Fitting a nanobody to an Elizabethkingia anophelis lipocalin

How can a binder cover a surface that is both acidic and aromatic? This site, on a lipocalin family protein from Elizabethkingia anophelis, mixes aspartates and glutamates with aromatic rings and aliphatic side chains, mostly on strands. Burying the nonpolar parts risks stripping water from the charges beside them.

Target: MTGTWKIVKTEIVSGKDKQKVLETKIPNDCEKKSTFEYTADGKYNILQYDYFNGACNIDEQSSISYTYNSTTKKLTIKYSEAEVYEANVEQLTKNKLQALGEYDGDYDKDGTKDYERIYLER

Starting nanobody: QVQLVESGGGLVQPGGSLRLSCAASGSRVFFLRMGWYRQAPGEQRESVASMRRFGGTNYADSVKGRFTISRDNAKNTVALQMNSLKPEDTAVYYCHARRGRGPTKRDYWGQGTQVTVSS

Predicted complex (target, then binder):
């Protein structure tokens, strides 16, 4: 898992079956510059870009803690004691990372929180 | 769900000042990318100021040196101090919060507060 990754696409996936793709999103030219690094000492380094009034600017730059359990495939990103992001790692190869994580929304309005599937490459 | 409520808008003369406030609920402002946008009649909504989760800021060129975004973690609010106001600052101002990463990130908006700069 350690290394620097780039998001190549994301999907919003139905919370009921975790399979039905509700929407696919591709990074814009600014978002493509973003990097997401996992270090051997347990740091998750975010350098995220996005447009601010048409100019490509740093949207987030932070270093936070992560853990990965290779038995359970559980990725945990700890923003603080009170805010944690959890994802299931569905594929991890030398150059591909695919994870299914919580999405803050109910895109299909079925009363169940949906998921995001994130595809990263290096 | 993040909910945002703006306050502090009003009518002010050119050269005057206003302080907008945004009360957040459903999440802590410390953990969100917060910002202010504005929309004048007939215009597209534009970003005025933003504050990254850990304190970095961006400002539109038209407001640099005049506007300051700040955050009060104890009150769970974000504020926009607007000084040296000009008629072209007249707009509805919206509080904005962002949660998540990449192209699936979520944006949350307040209802807006009117700022009018006129003699």
């Amino acid at each position: 898992m350690t290394g620097t990754w780039k998001i190549v696409k994301t999907e919003i996936v139905s919370g009921k079956d975790k399979q039905k793709v509700l929407e696919t999103k591709i990074p814009n030219d600014c978002e493509k510059k973003s990097t997401f690094e996992y270090t051997a000492d347990g740091k998750y380094n975010i350098l995220q870009y996005d447009y601010f009034n048409g100019a490509c600017n740093i949207d987030e730059q932070s270093s936070i803690s992560y853990t990965y359990n290779s038995t359970t495939k559980k990725l945990t990103i700890k923003y603080s004691e009170a805010e944690v992001y959890e994802a299931n790692v569905e594929q991890l190869t030398k150059n591909k990372l695919q994870a299914l994580g919580e999405y803050d929304g109910d895109y299909d309005k079925d009363g169940t929180k949906d998921y995001e599937r994130i595809y990263l490459e290096r | 769900q993040v909910q945002l409520v703006e306050s502090g808008g009003g009518l002010v003369q050119p050269g005057g000042s206003l302080r907008l406030s945004c009360a957040a609920s459903g999440s802590r402002v410390f953990f969100l990318r917060m910002g202010w946008y504005r929309q004048a009649p007939g215009e597209q909504r534009e970003s005025v100021a933003s504050m990254r989760r850990f304190g970095g800021t961006n400002y539109a060129d038209s407001v640099k040196g005049r506007f300051t975004i700040s955050r009060d973690n104890a009150k769970n609010t974000v504020a926009l101090q607007m000084n040296s106001l000009k008629p072209e600052d007249t707009a509805v101002y919206y509080c904005h919060a962002r949660r998540g990463r990449g192209p699936t990130k979520r944006d949350y908006w307040g209802q807006g507060t009117q700022v009018t700069v006129s003699s």

Numbering is sequential along each chain, not by an antibody scheme. All structures and binding changes here come from a prediction model, not from measurement. Each design makes swaps in the nanobody and is compared with the parent sequence, the best so far.

1. What does N58D do in CDR2? Prediction: It underperforms badly in silico. The binder's Asn58 lies against target Phe52, whereas the variant has no reliable pose. A short, charged side chain may sit poorly beside that ring on an acidic surface.

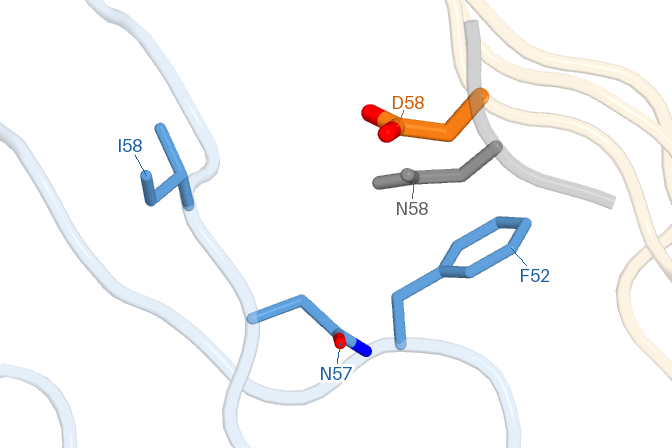
N58D near target Phe52, Asn57 and Ile58, with the old side chain gray, the new one orange and target residues blue. Only one of the repeated predictions is pictured each time, with dashes for its possible hydrogen bonds; a bond that most other predictions lack is treated as absent in the text.

2. Can lysine stand in for arginine in CDR3, as R98K? Prediction: The calculation strongly disfavors it. Arg98 forms salt bridges with target Asp50 and Asp59, and with lysine the model cannot place the binder confidently. The charge is unchanged, so arginine's reach and broad guanidinium group probably matter for spanning both acids.

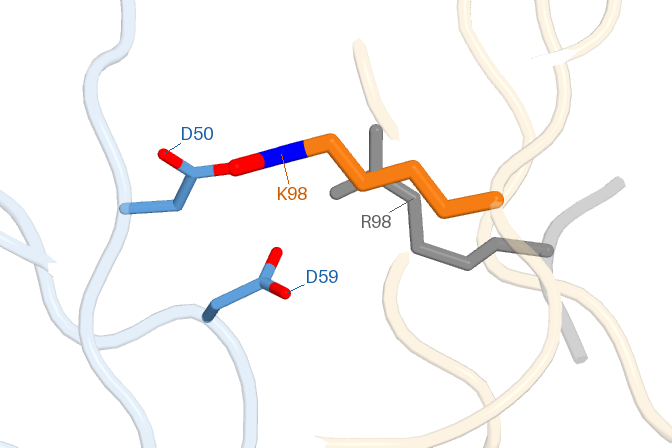
R98K with target Asp50 and Asp59.

3. How does R52S/Y59G/G102T fare? Prediction: It underperforms by a wide margin. In the parent's CDR2, Arg52 lies along target Ile58, Asp59 and Glu60, hydrogen bonding to the Ile58 backbone, while Tyr59 only grazes target Phe52. In CDR3, the Gly102 backbone bonds to target Gln48. No dependable pose remains to show which swap is responsible.

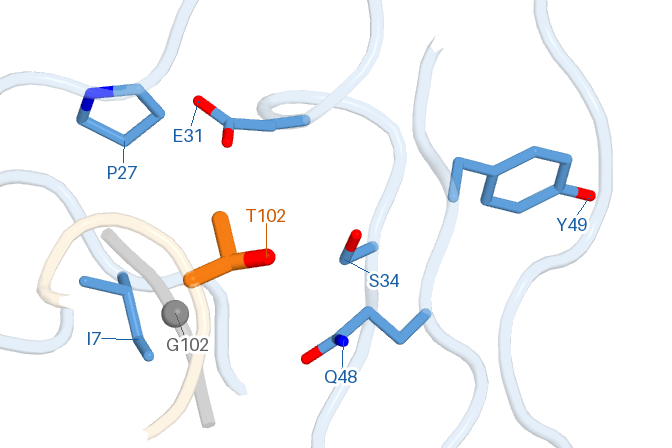
G102T with nearby target residues, including Glu31, Ser34 and Gln48.

4. What follows from F54M/T104P/Y108D? Prediction: It is heavily disfavored. The parent's Phe54 rests on target Ser62 and Ile64, while Thr104 and Tyr108 hydrogen bond to target Glu116 and Asp104, respectively. The swaps remove two rings and both hydroxyls and add an acid. Any of these could explain the unresolved pose.

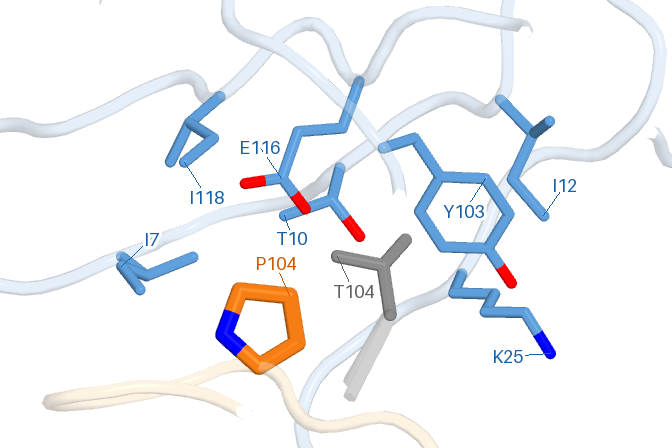
T104P laid onto the parent's pose, near target Thr10, Ile12 and Glu116.

5. What about the longer acid, N58E? Prediction: It underperforms in silico. Glu58 still meets target Phe52, but the binder shifts. Its Pro103 gains target Phe36 and Ile118, while Phe31 leaves target Ser80 and Ser47 loses a backbone hydrogen bond with target Asn53. The cost may lie in this rearrangement.

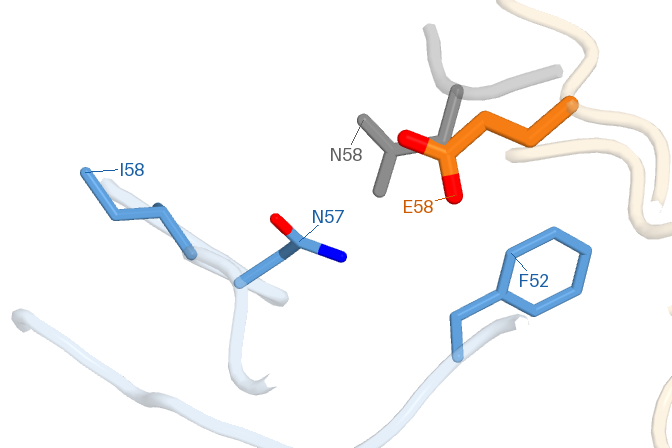
N58E beside target Phe52, Asn57 and Ile58.

6. How does R52N/R106K compare? Prediction: The calculation disfavors it sharply, and the pose becomes uncertain. The swaps replace Arg52, which follows target Ile58 to Glu60, and CDR3's Arg106, which lies on target Tyr103 and bonds to the target Asp104 backbone. Neither replacement has arginine's flat, multi-donor tip, though their effects cannot be separated.

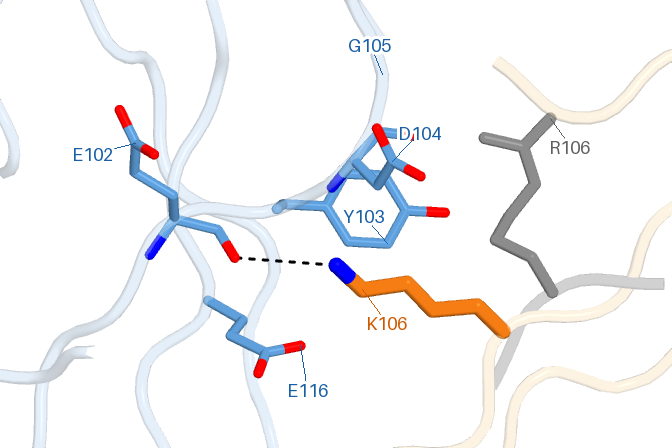
R106K near target Tyr103, Asp104 and Glu116.

7. What happens with F31H/R106M? Prediction: It underperforms severely, with no trustworthy pose. The parent's CDR1 Phe31 contacts target Ser80 and Glu83, and histidine is smaller and more polar. Methionine cannot supply Arg106's charge or its hydrogen bond to target Asp104. Either change could be costly.

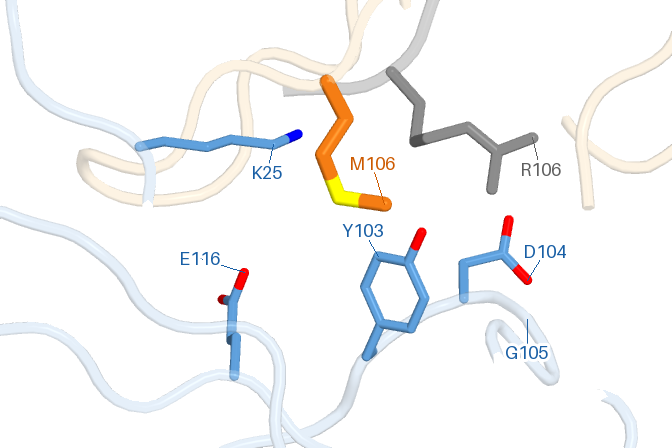
R106M near target Lys25, Tyr103 and Asp104.

8. What do two leucines, S50L/G100L, bring? Prediction: This design outperforms the parent sequence in silico and replaces it. Ser50 in CDR2 and Gly100 in CDR3 scarcely reach the target, whereas Leu50 sits against target Phe52 and Leu100 against target Glu60. The pose shifts: the binder's Arg101 gains target Glu83 and Tyr85, while its Phe54 leaves target Ile64. Filling spare space plausibly helps, but neither leucine is tested alone.

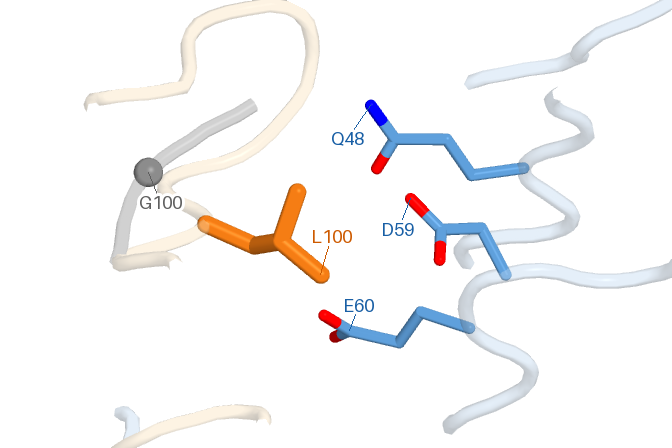
G100L with target Gln48, Asp59 and Glu60.

9. Where does R53L/G102R/P103N lead? Prediction: The calculation disfavors it. Leu53 lacks Arg53's contact with target Tyr79. Arg102 reaches target Tyr85 and Glu102 but gives up glycine's backbone bonds to target Gln48 and Tyr79. Asn103 bonds to target Glu116 but leaves target Phe36 and Leu120, which proline covers. The binder moves and its Arg98 loses target Asp59, so the new polar contacts apparently fail to repay the losses.

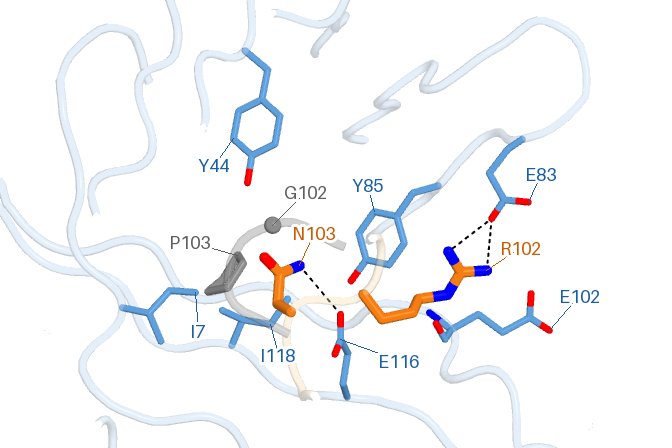
P103N and G102R among target Ile7, Tyr85, Glu102, Glu116 and Ile118.

10. How does N58E behave alongside the leucines? Prediction: It is about level with the parent sequence and is not kept. Glu58 contacts target Phe52 as asparagine does, and only the binder's Arg52 contact with target Asp59 is lost. This background may hold its pose more firmly than the starting one.

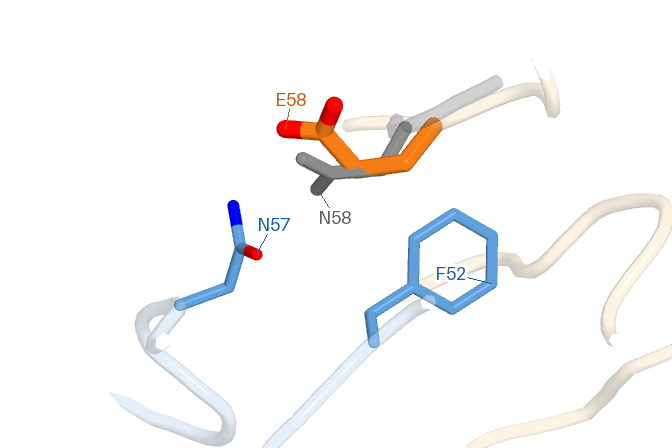
N58E next to target Phe52 and Asn57.

11. What comes of F31Y/L50I/T104S? Prediction: The calculation favors it, and all three swaps carry forward. Tyr31 keeps target Ser80 and Glu83, Ile50 stays on target Phe52, and Ser104 retains the hydrogen bond to target Glu116 while leaving target Thr10. Nearby, the binder's Leu100 gains target Tyr79, and its Gly102 trades a backbone bond to target Gln48 for one to target Tyr44. The benefit may come from reseating CDR3, with no single swap isolated.

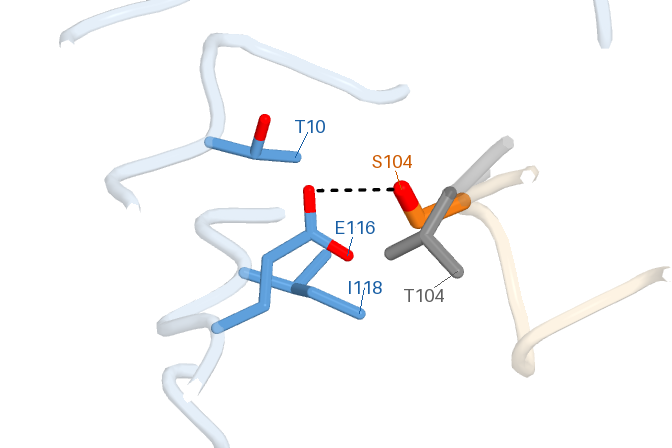
T104S with target Thr10, Glu116 and Ile118.

12. What does N58E do to this parent sequence? Prediction: The calculation is essentially indifferent, so Asn58 stays. Either side chain meets target Phe52, and the binder's Arg33 takes up a contact with target Asp59 as its Arg52 drops one. Glutamate appears tolerable here without adding anything.

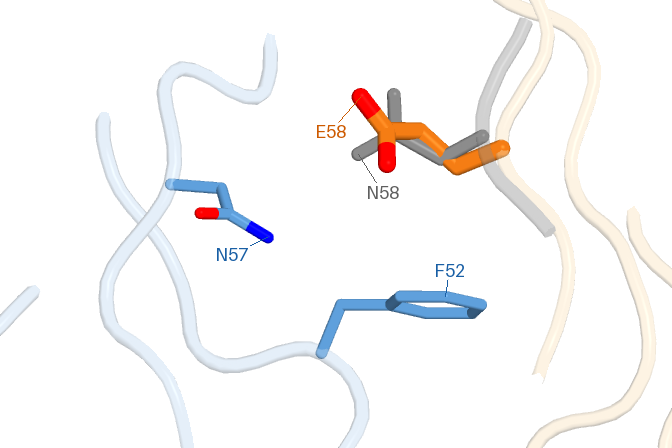
N58E with target Phe52 and Asn57.

13. How is I50S/S104T/R106E received? Prediction: It underperforms greatly in silico. Ser50 still touches target Phe52, and Thr104 bonds to target Thr10 instead of Glu116. Glu106 remains on target Tyr103 but loses arginine's hydrogen bonds to it and to target Asp104, and the binder's Tyr108 also releases that aspartate. Charge reversal near an acid is a likely contributor, though the swaps are not separated.

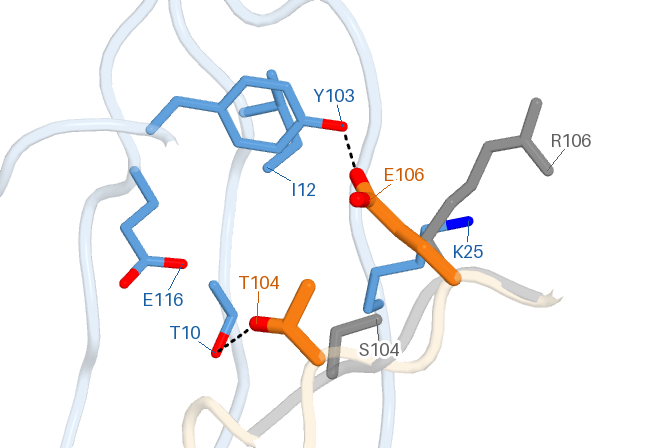
S104T and R106E, with the old binder laid onto the new pose, near target Thr10, Tyr103 and Glu116.

14. What is the effect of Y31S/P103E? Prediction: It is strongly disfavored. Ser31 loses tyrosine's contact with target Ser80 and hardly reaches target Glu83. Glu103 bonds to target Tyr44 but puts a charge in proline's place among target Phe36, Ile118 and Leu120, and the binder's Gly102 loses its own bond to that tyrosine. Burying a carboxylate, losing a ring, or both could be responsible.

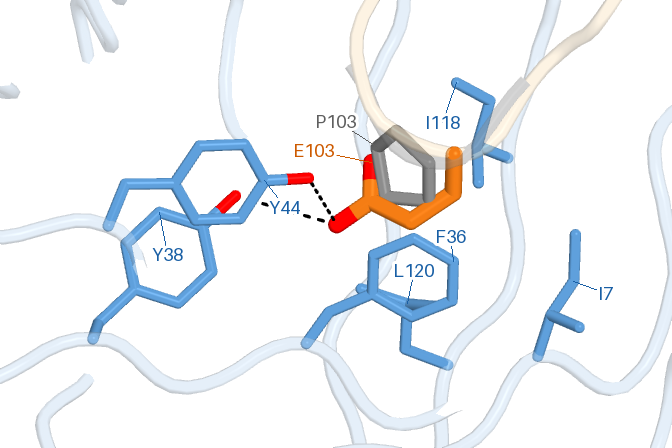
P103E among target Phe36, Tyr44, Ile118 and Leu120.

15. What does M34W do in CDR1? Prediction: It outperforms the parent sequence in silico and is kept. Neither methionine nor tryptophan makes lasting contact with the target, so local contacts do not explain the result. In CDR2, Arg52 gains target Ile58 and Glu60, and Arg53 exchanges its salt bridge with that glutamate for a backbone hydrogen bond. The larger ring may adjust the loops from within the nanobody.

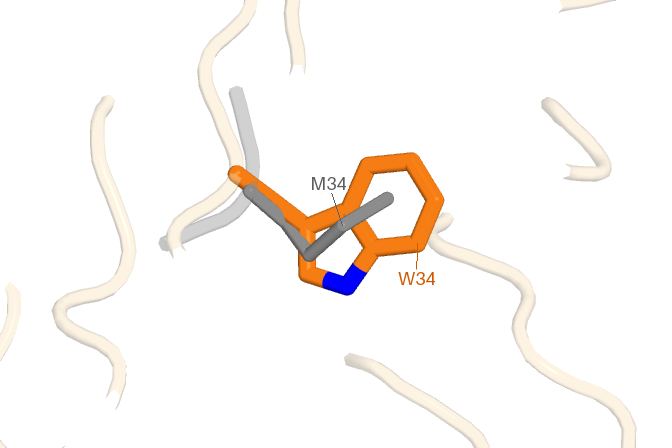
M34W, with no target residue close enough to be drawn.

The best design overall is design 15, which differs from the start by F31Y/M34W/S50I/G100L/T104S. It far outperforms the start in silico, and its predicted interface is confident.

Final nanobody: QVQLVESGGGLVQPGGSLRLSCAASGSRVFYLRWGWYRQAPGEQRESVAIMRRFGGTNYADSVKGRFTISRDNAKNTVALQMNSLKPEDTAVYYCHARRLRGPSKRDYWGQGTQVTVSS

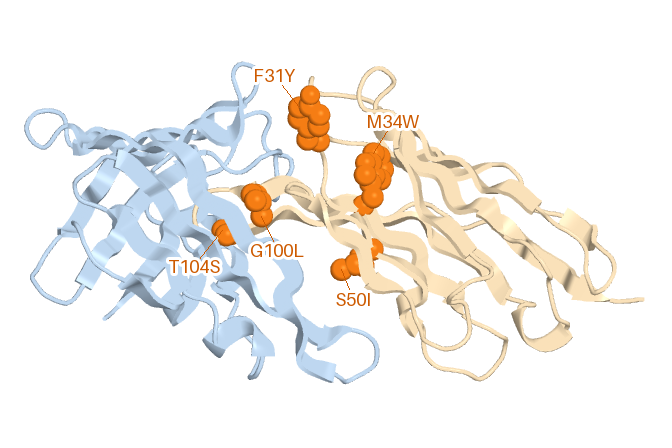
The final complex, with the target pale blue, the binder pale orange and side chains that differ from the start as orange spheres.

What does this target want from a binder? The predictions favor positive side chains facing its acids. The binder's Arg98 bridges target Asp50 and Asp59, and even lysine is a poor substitute. Lys105 pairs with target Glu31 and Asp50, Arg33 with target Asp59, and Arg99 with target Glu83 and Asp104. Arg52 follows the target strand from Ile58 to Glu60, and Arg106 lies on target Tyr103. Every design replacing either is disfavored, though always alongside other swaps.

Between the charges, the favored designs offer nonpolar surface: Ile50 on target Phe52, Phe54 and Leu100 on target Tyr79, and Pro103 against target Phe36, Ile118 and Leu120. They also keep glycine at binder position 102, hydroxyls at 104 and 108 for target Glu116 and Asp104, and a large aromatic at 31. Tryptophan at 34 is favored, apparently indirectly.

The predictions argue against adding acids. At binder position 58 an acid is neutral at best, and those at 103, 106 and 108 occur only in strongly disfavored combinations.